Mutating a minibinder against an ATP-cone domain-containing protein

The target, an ATP-cone domain-containing protein or one domain of it: MSEGHPNRPTIDVIKRGKRPSEEFDPTKLHHSIMATCLSIRTPEGQADDIAKSVTLGVMSWCETRPEITTNDIRHRATQLLQKLHTDAAFVYQHHKTIM

The starting binder, 88 residues long: NEKEVKRLIKELKEILEEMEEVIKEIEEKEDKSLIDYYMLYVLKRDVKEVKKLIEALENGISSDEILRNSKRIIESNINLIKIYEEIQ

The two are predicted to dock like this:
Amino acid sequence: MSEGHPNRPTIDVIKRGKRPSEEFDPTKLHHSIMATCLSIRTPEGQADDIAKSVTLGVMSWCETRPEITTNDIRHRATQLLQKLHTDAAFVYQHHKTIM
Amino acid sequence: NEKEVKRLIKELKEILEEMEEVIKEIEEKEDKSLIDYYMLYVLKRDVKEVKKLIEALENGISSDEILRNSKRIIESNINLIKIYEEIQ
Repeated sequence: MSEGHPNRPTIDVIKRGKRPSEEFDPTKLHHSIMATCLSIRTPEGQADDIAKSVTLGVMSWCETRPEITTNDIRHRATQLLQKLHTDAAFVYQHHKTIM
Repeated sequence: NEKEVKRLIKELKEILEEMEEVIKEIEEKEDKSLIDYYMLYVLKRDVKEVKKLIEALENGISSDEILRNSKRIIESNINLIKIYEEIQ
């Protein structure tokens, strides 16, 4: 039974050490970016636009790489966010890692 | 104001048609990527909002917030679809 991997594609996030890999969840990344933008009073619509752009960019970047750590995702999201909202990128960089 | 509302209704209907076309194309794919599933999530959410905005505007409800949201969601989904197509 392939219950943990039925018909849905996944991108596995590899944590260093003996921990099992975790699936990357783009919706969680979207909401993390949105929450970051809202925390510094970015209008909700703009925050959503930024979250979509960053999330899609991270996902496109991940498709060319079979091994991705949580830090890699955070770093790439920060880079993309930096181009769109410098203050949000700083705040996001210091948040807990989101998948 | 009446001219802008009519223009926004037209633009909202145009982007709605494009969004629904992309949704249909993705739903018909046999092997969907993770990007495809994310696109379905955001497009289906935004289709609901676009339909609400069209209904409000057609019923004469055109607060500043509704006008701003209409302009924002049009531009947002034009850009989103453009990025998606470039990735393909």

The binder's second and third helices lie against a site with a nonpolar stretch (target P9, I11, P26, L56 and M59) and a charged one (target D48, D49 and K52). All structures and effects on binding here are computed from models of the complex, not measured. Each mutant is made from the best design so far, called the parent, and compared with it. Residues belong to the binder unless marked as the target's.

Q: Y38 rests against target P26, H30, T55 and M59 and hydrogen-bonds to that histidine. D46 forms a salt bridge with target K52, close to the like charge of target D48. What does Y38F+D46L do?

A: It is predicted to weaken binding greatly. F38 keeps the packing and adds target L56, but has no hydroxyl for the hydrogen bond. L46 only grazes target K52. Two polar links vanish together, and either loss could be responsible.

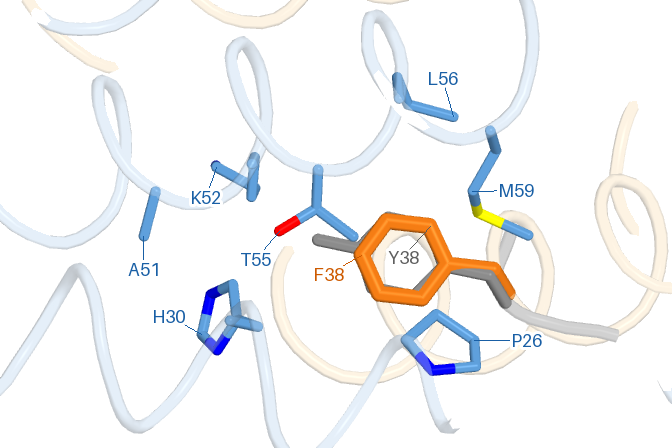
Y38F near target P26, H30, T55 and M59, with the old side chain gray, the new one orange and target residues blue. The close-ups each come from a single predicted structure, whose polar contacts are dashed; the text goes by what most predictions agree on, which may be fewer bonds.

Q: S33 and R68 have no steady contact with the target, while S76 hydrogen-bonds to target D49 and K52. How does S33T+R68Y+S76A fare?

A: It is superior by the score and becomes the parent. A76 packs against target D49, while T33 brushes target P9 and Y68 brushes target Q46. R72 also gains a hydrogen bond to the backbone of target G45. The serine's hydrogen bonds seem dispensable, and a methyl group may let the helix settle better, though the three mutations share the credit.

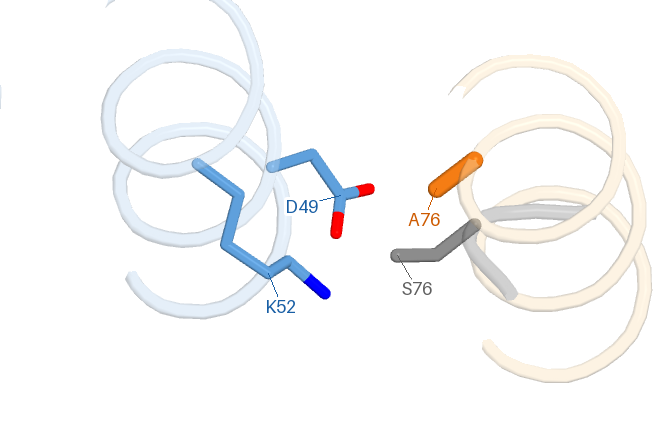
S76A beside target D49 and K52.

Q: I35 lies against target M59 and E63, V42 against target K52, and Y38 still bonds to target H30. What comes of I35L+Y38M+V42R?

A: The mutant is far less likely to bind, by the model, which finds no reliable placement for it. Without contacts to read, we can only suspect that methionine replaces the ring poorly, or that arginine brings bulk and positive charge too near target K52.

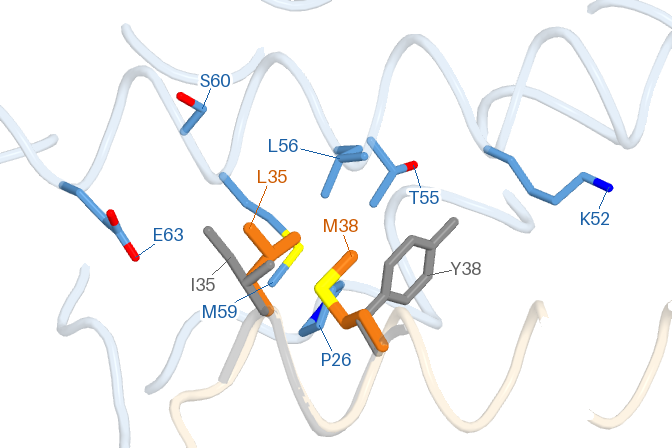
Y38M and I35L, overlaid on the parent's pose, near target P26, T55, M59 and E63.

Q: Y37 touches target P9, and K48 makes no lasting contact. What about Y37K+K48R?

A: The pair is predicted to be harmless, with no real gain, so the parent stays. Neither new side chain holds on to the target. The contact with target P9 appears to be worth little.

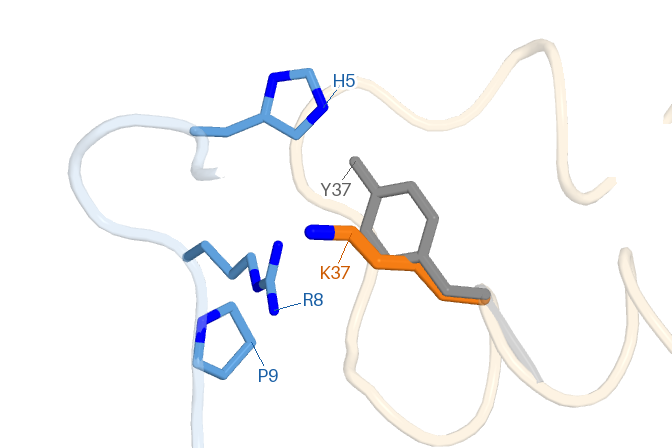
Y37K near target H5, R8 and P9.

Q: L80 packs against target K52 and L56, and I87 against target L56 and S60. With Y38 in its place by target H30, what is the effect of Y38V+L80M+I87W?

A: It is computed to be highly unfavorable, and no dependable pose emerges. Valine is probably too short to fill the tyrosine's space, and tryptophan may crowd the end of the third helix. These effects cannot be separated.

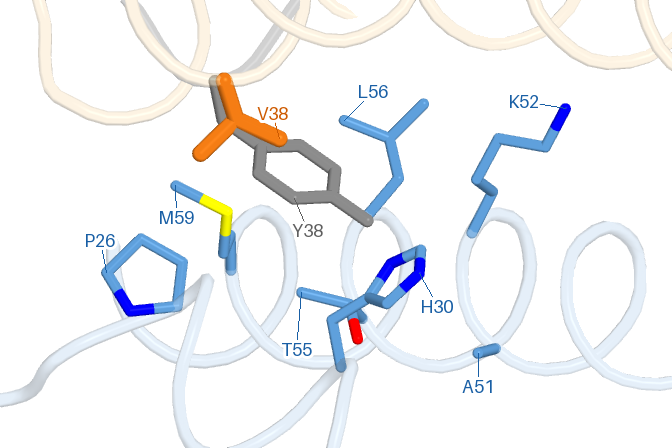
Y38V, overlaid on the parent's pose, near target P26, H30, T55 and M59.

Q: E30 has no steady contact and Y37 touches target P9. R72 lies along target G45 and D49, bonding to the glycine's backbone and pairing with the aspartate's charge. Where does E30R+Y37Q+R72L land?

A: It is inferior by the score. R30 and Q37 make no stable contacts, and L72 keeps only the packing against target G45. Since losing the Y37 contact cost little before, the likelier cause is the missing arginine, whose hydrogen bond and salt bridge leucine cannot supply.

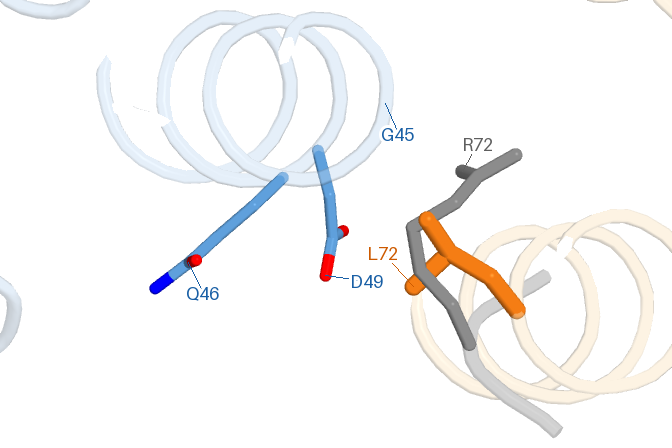
R72L beside target G45, Q46 and D49.

Q: M39 and I87 both meet target L56, I87 also meets target S60, and Y41 sits on target T27. What happens with M39Q+Y41F+I87V?

A: The mutations are predicted to be very harmful. Q39 scarcely reaches target L56, V87 just skims target S60, and F41 has no steady partner. Thinner nonpolar cover over target L56 is a plausible cause, but three contacts fade at once.

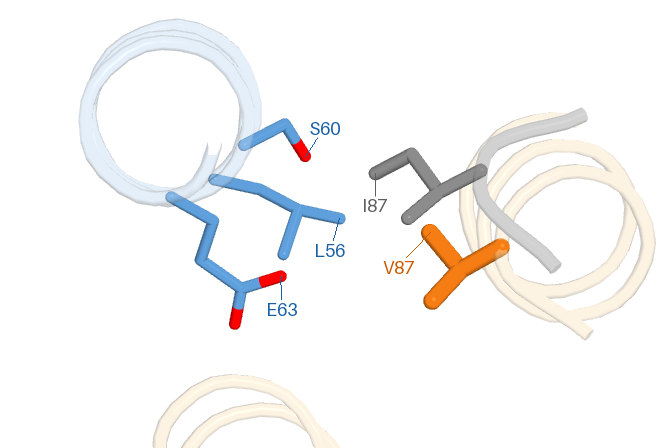
I87V near target L56, S60 and E63.

Q: I35 packs against target M59 and E63, and Y37 against target P9. What does I35T+Y37L bring?

A: It is computed to be roughly neutral and is not carried forward. T35 trades its packing for a hydrogen bond to target E63, perhaps an even exchange, while L37 takes over the contact with target P9. Both positions seem to allow some latitude.

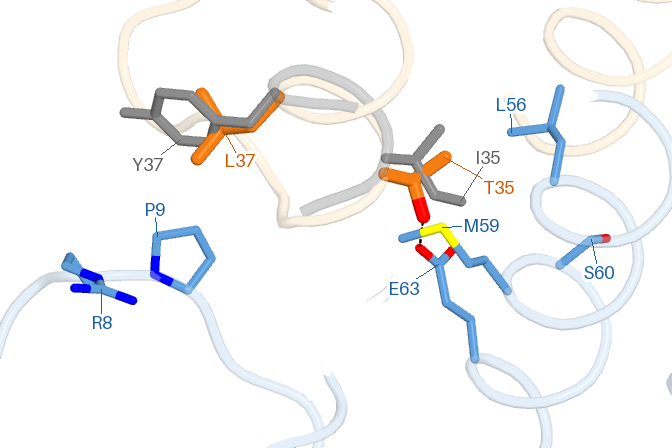
I35T and Y37L near target P9, M59 and E63.

Q: E30 makes no steady contact, Y38 packs and bonds beside target H30, and R45 forms a salt bridge with target D48. How does E30K+Y38K+R45Q compare?

A: Binding is predicted to weaken sharply, and the model cannot settle on a pose. Lysine would put a charge where a ring lay against largely nonpolar surface, and glutamine cannot form the salt bridge. Either might be enough.

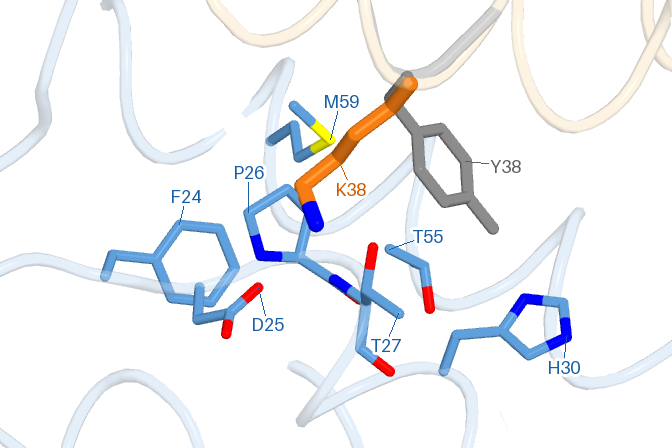
Y38K, overlaid on the parent's pose, near target P26, H30, T55 and M59.

Q: D46 pairs with target K52 but also sits near the negative charges of target D48 and D49. E30 has no steady partner, and Y37 touches target P9. What follows from E30K+Y37K+D46N?

A: This mutant is far inferior by the score. K30 makes no contact, K37 lies against target P9, and N46 hydrogen-bonds to target K52. Y37K was tolerated earlier, so suspicion falls on D46N. The salt bridge may be worth more than relief from the neighboring acids.

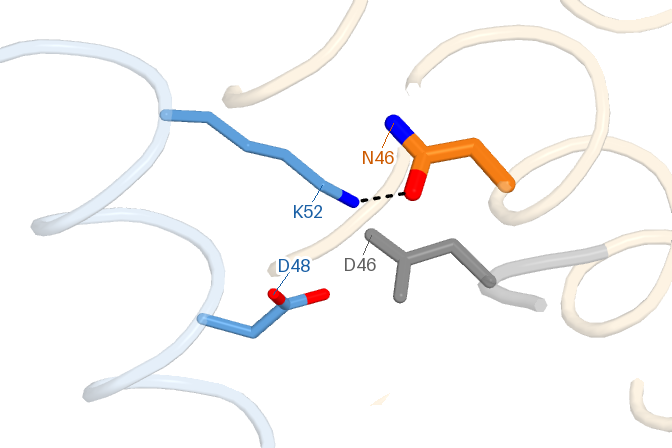
D46N beside target D48 and K52.

Q: L34 nestles among target P9, I11, P26 and M59, D46 pairs with target K52, and I83 touches target L56. What is the result of L34H+D46F+I83L?

A: It is computed to be strongly unfavorable, and the binder shifts on the target. H34 now meets target D25, F46 has no steady contact, and L83 moves to target M59 and S60. V42 loses target K52, and R72 loses target G45. Giving up a nonpolar anchor and a salt bridge together probably lets the helices slide.

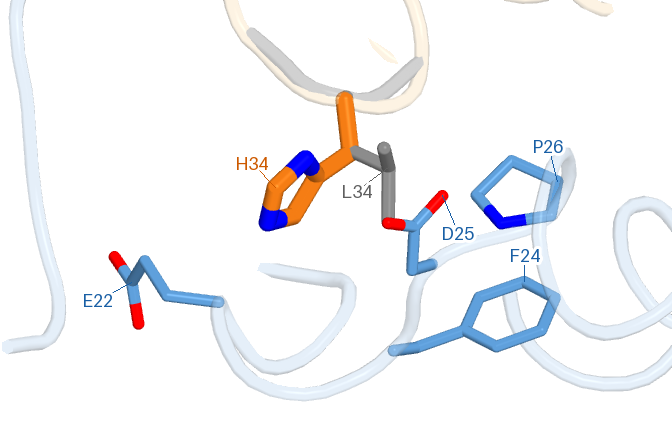
L34H near target F24, D25 and P26, with the parent overlaid on the mutant's pose.

Q: E21, on the first helix, makes no steady contact. Y37 touches target P9, and V42 touches target K52. What does the model make of E21K+Y37K+V42A?

A: The mutant is more likely to bind, by the model, and is the new parent. K21 and K37 have no stable contacts, A42 still packs against target K52, and Y41 gains packing against target H30. The smaller alanine may let the second helix sit closer, although the added positive charge could also contribute.

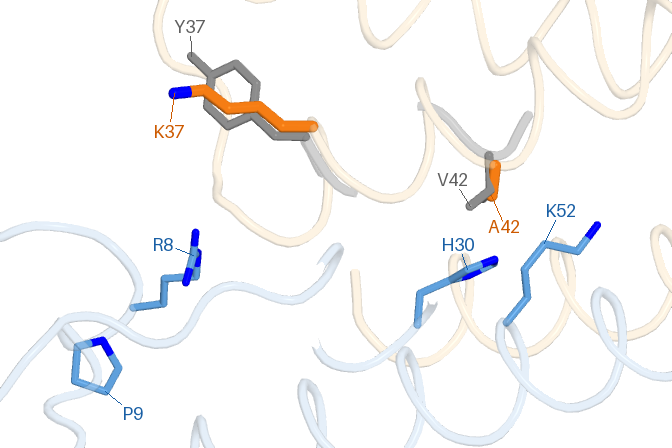
V42A and Y37K near target P9, H30 and K52.

Q: Y38 now packs against target P26, H30, K52, T55 and M59 and keeps its hydrogen bond. L80 lies against target K52 and L56. What do we get from Y38H+L80A?

A: The pair is predicted to be severely harmful, leaving no trustworthy pose. Histidine is aromatic but shorter and more polar than tyrosine, and alanine removes most of the leucine's packing surface. Every mutant that replaces Y38 has fared far worse, though always with other mutations alongside.

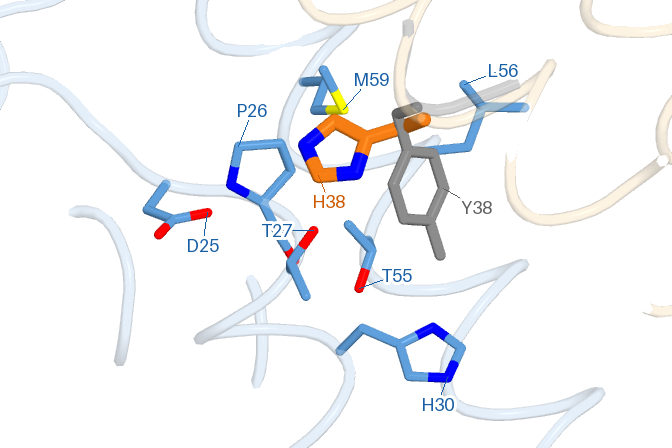
Y38H, overlaid on the parent's pose, near target P26, H30, T55 and M59.

Q: Y68 lightly touches target Q46, and R72 bonds to target G45 and D49. How does Y68Q+R72L turn out?

A: It is much less likely to bind, by the model. Neither Q68 nor L72 keeps a steady contact. Both mutants carrying R72L fall behind their parents, which points to the arginine's polar links, though losing Y68 may add to the cost here.

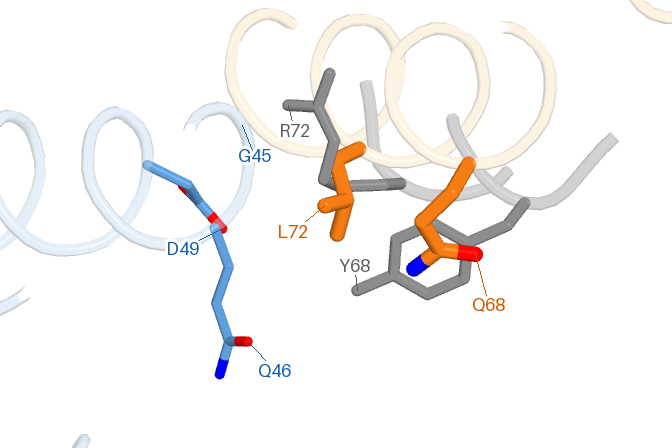
R72L and Y68Q near target G45, Q46 and D49.

Q: A42 packs against target K52, and D46 forms a salt bridge with the same lysine. What is the verdict on A42V+D46E?

A: It is computed to be unfavorable. V42 still touches target K52, and E46 keeps both the salt bridge and the acidic neighbors. However, Y41 loses its contacts with target H30 and H31, and R45 loses a hydrogen bond to target H30. Two larger side chains may be nudging the helix away, so charge alone seems not to be enough.

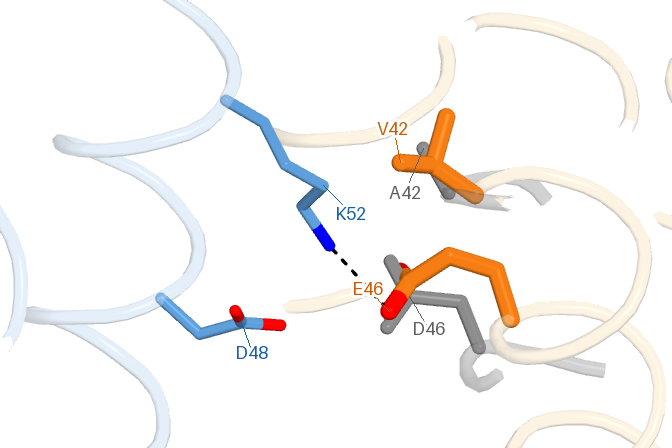
D46E and A42V beside target D48 and K52.

Q: E30 has no steady contact, and I83 packs against target L56. What does E30K+I83Q do?

A: It is predicted to be helpful, and both mutations are kept. Q83 still packs against target L56 and adds hydrogen bonds to the side chain and backbone of target S53. These seem to outweigh the lost packing of Y41 on target H30 and of L80 on target L56. K30 has no stable contact, so glutamine is the likelier contributor, though it is not tested alone.

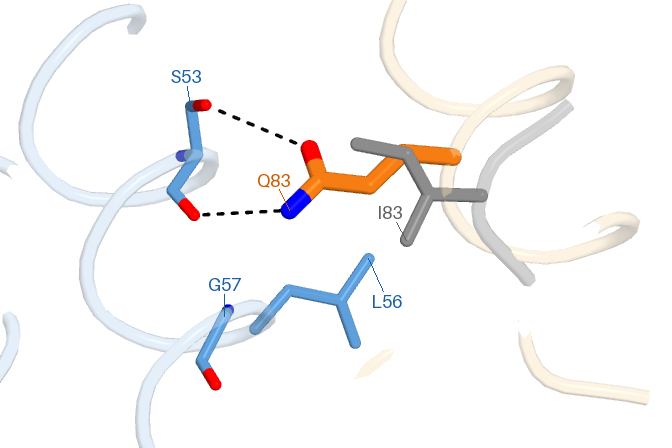
I83Q beside target S53, L56 and G57.

The best design overall carries E21K+E30K+S33T+Y37K+V42A+R68Y+S76A+I83Q. It is far superior to the starting binder by the score, and its interface is modelled with confidence.

Its sequence is: NEKEVKRLIKELKEILEEMEKVIKEIEEKKDKTLIDKYMLYALKRDVKEVKKLIEALENGISSDEILYNSKRIIEANINLIKQYEEIQ

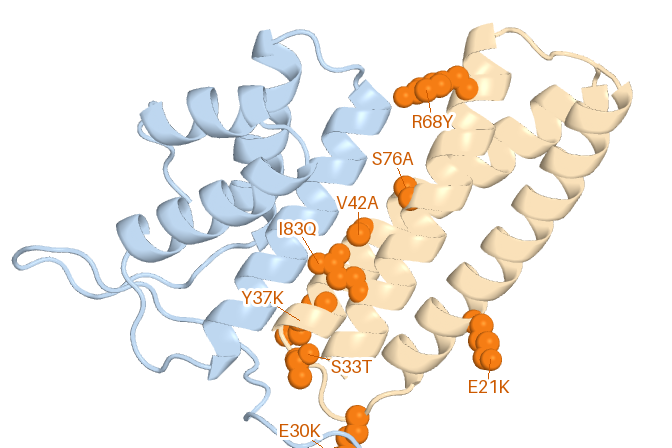
The final complex, with the target pale blue, the binder pale orange and side chains that differ from the start as orange spheres.

What does this target want from a binder? On the nonpolar stretch, the predictions favor a leucine at 34 among target I11, P26 and M59, and a tyrosine at 38 that both packs and hydrogen-bonds to target H30. On the charged stretch, they favor complementary partners: R45 for target D48, D46 for target K52, and R72 for target D49 and the backbone of target G45.

Where the helices pass target K52 and D49, the predictions favor small alanines at 42 and 76. Along the third helix they favor the nonpolar bulk of L80 and I87, with a glutamine at 83 that can touch target L56 while bonding to target S53. Positions 35 and 37 appear more forgiving.

Because the mutations come in groups, each preference is an inference. The predictions argue against replacing Y38, neutralizing D46 or R72, enlarging the side chains at 42 and 46 together, and trimming those at 39, 80 and 87.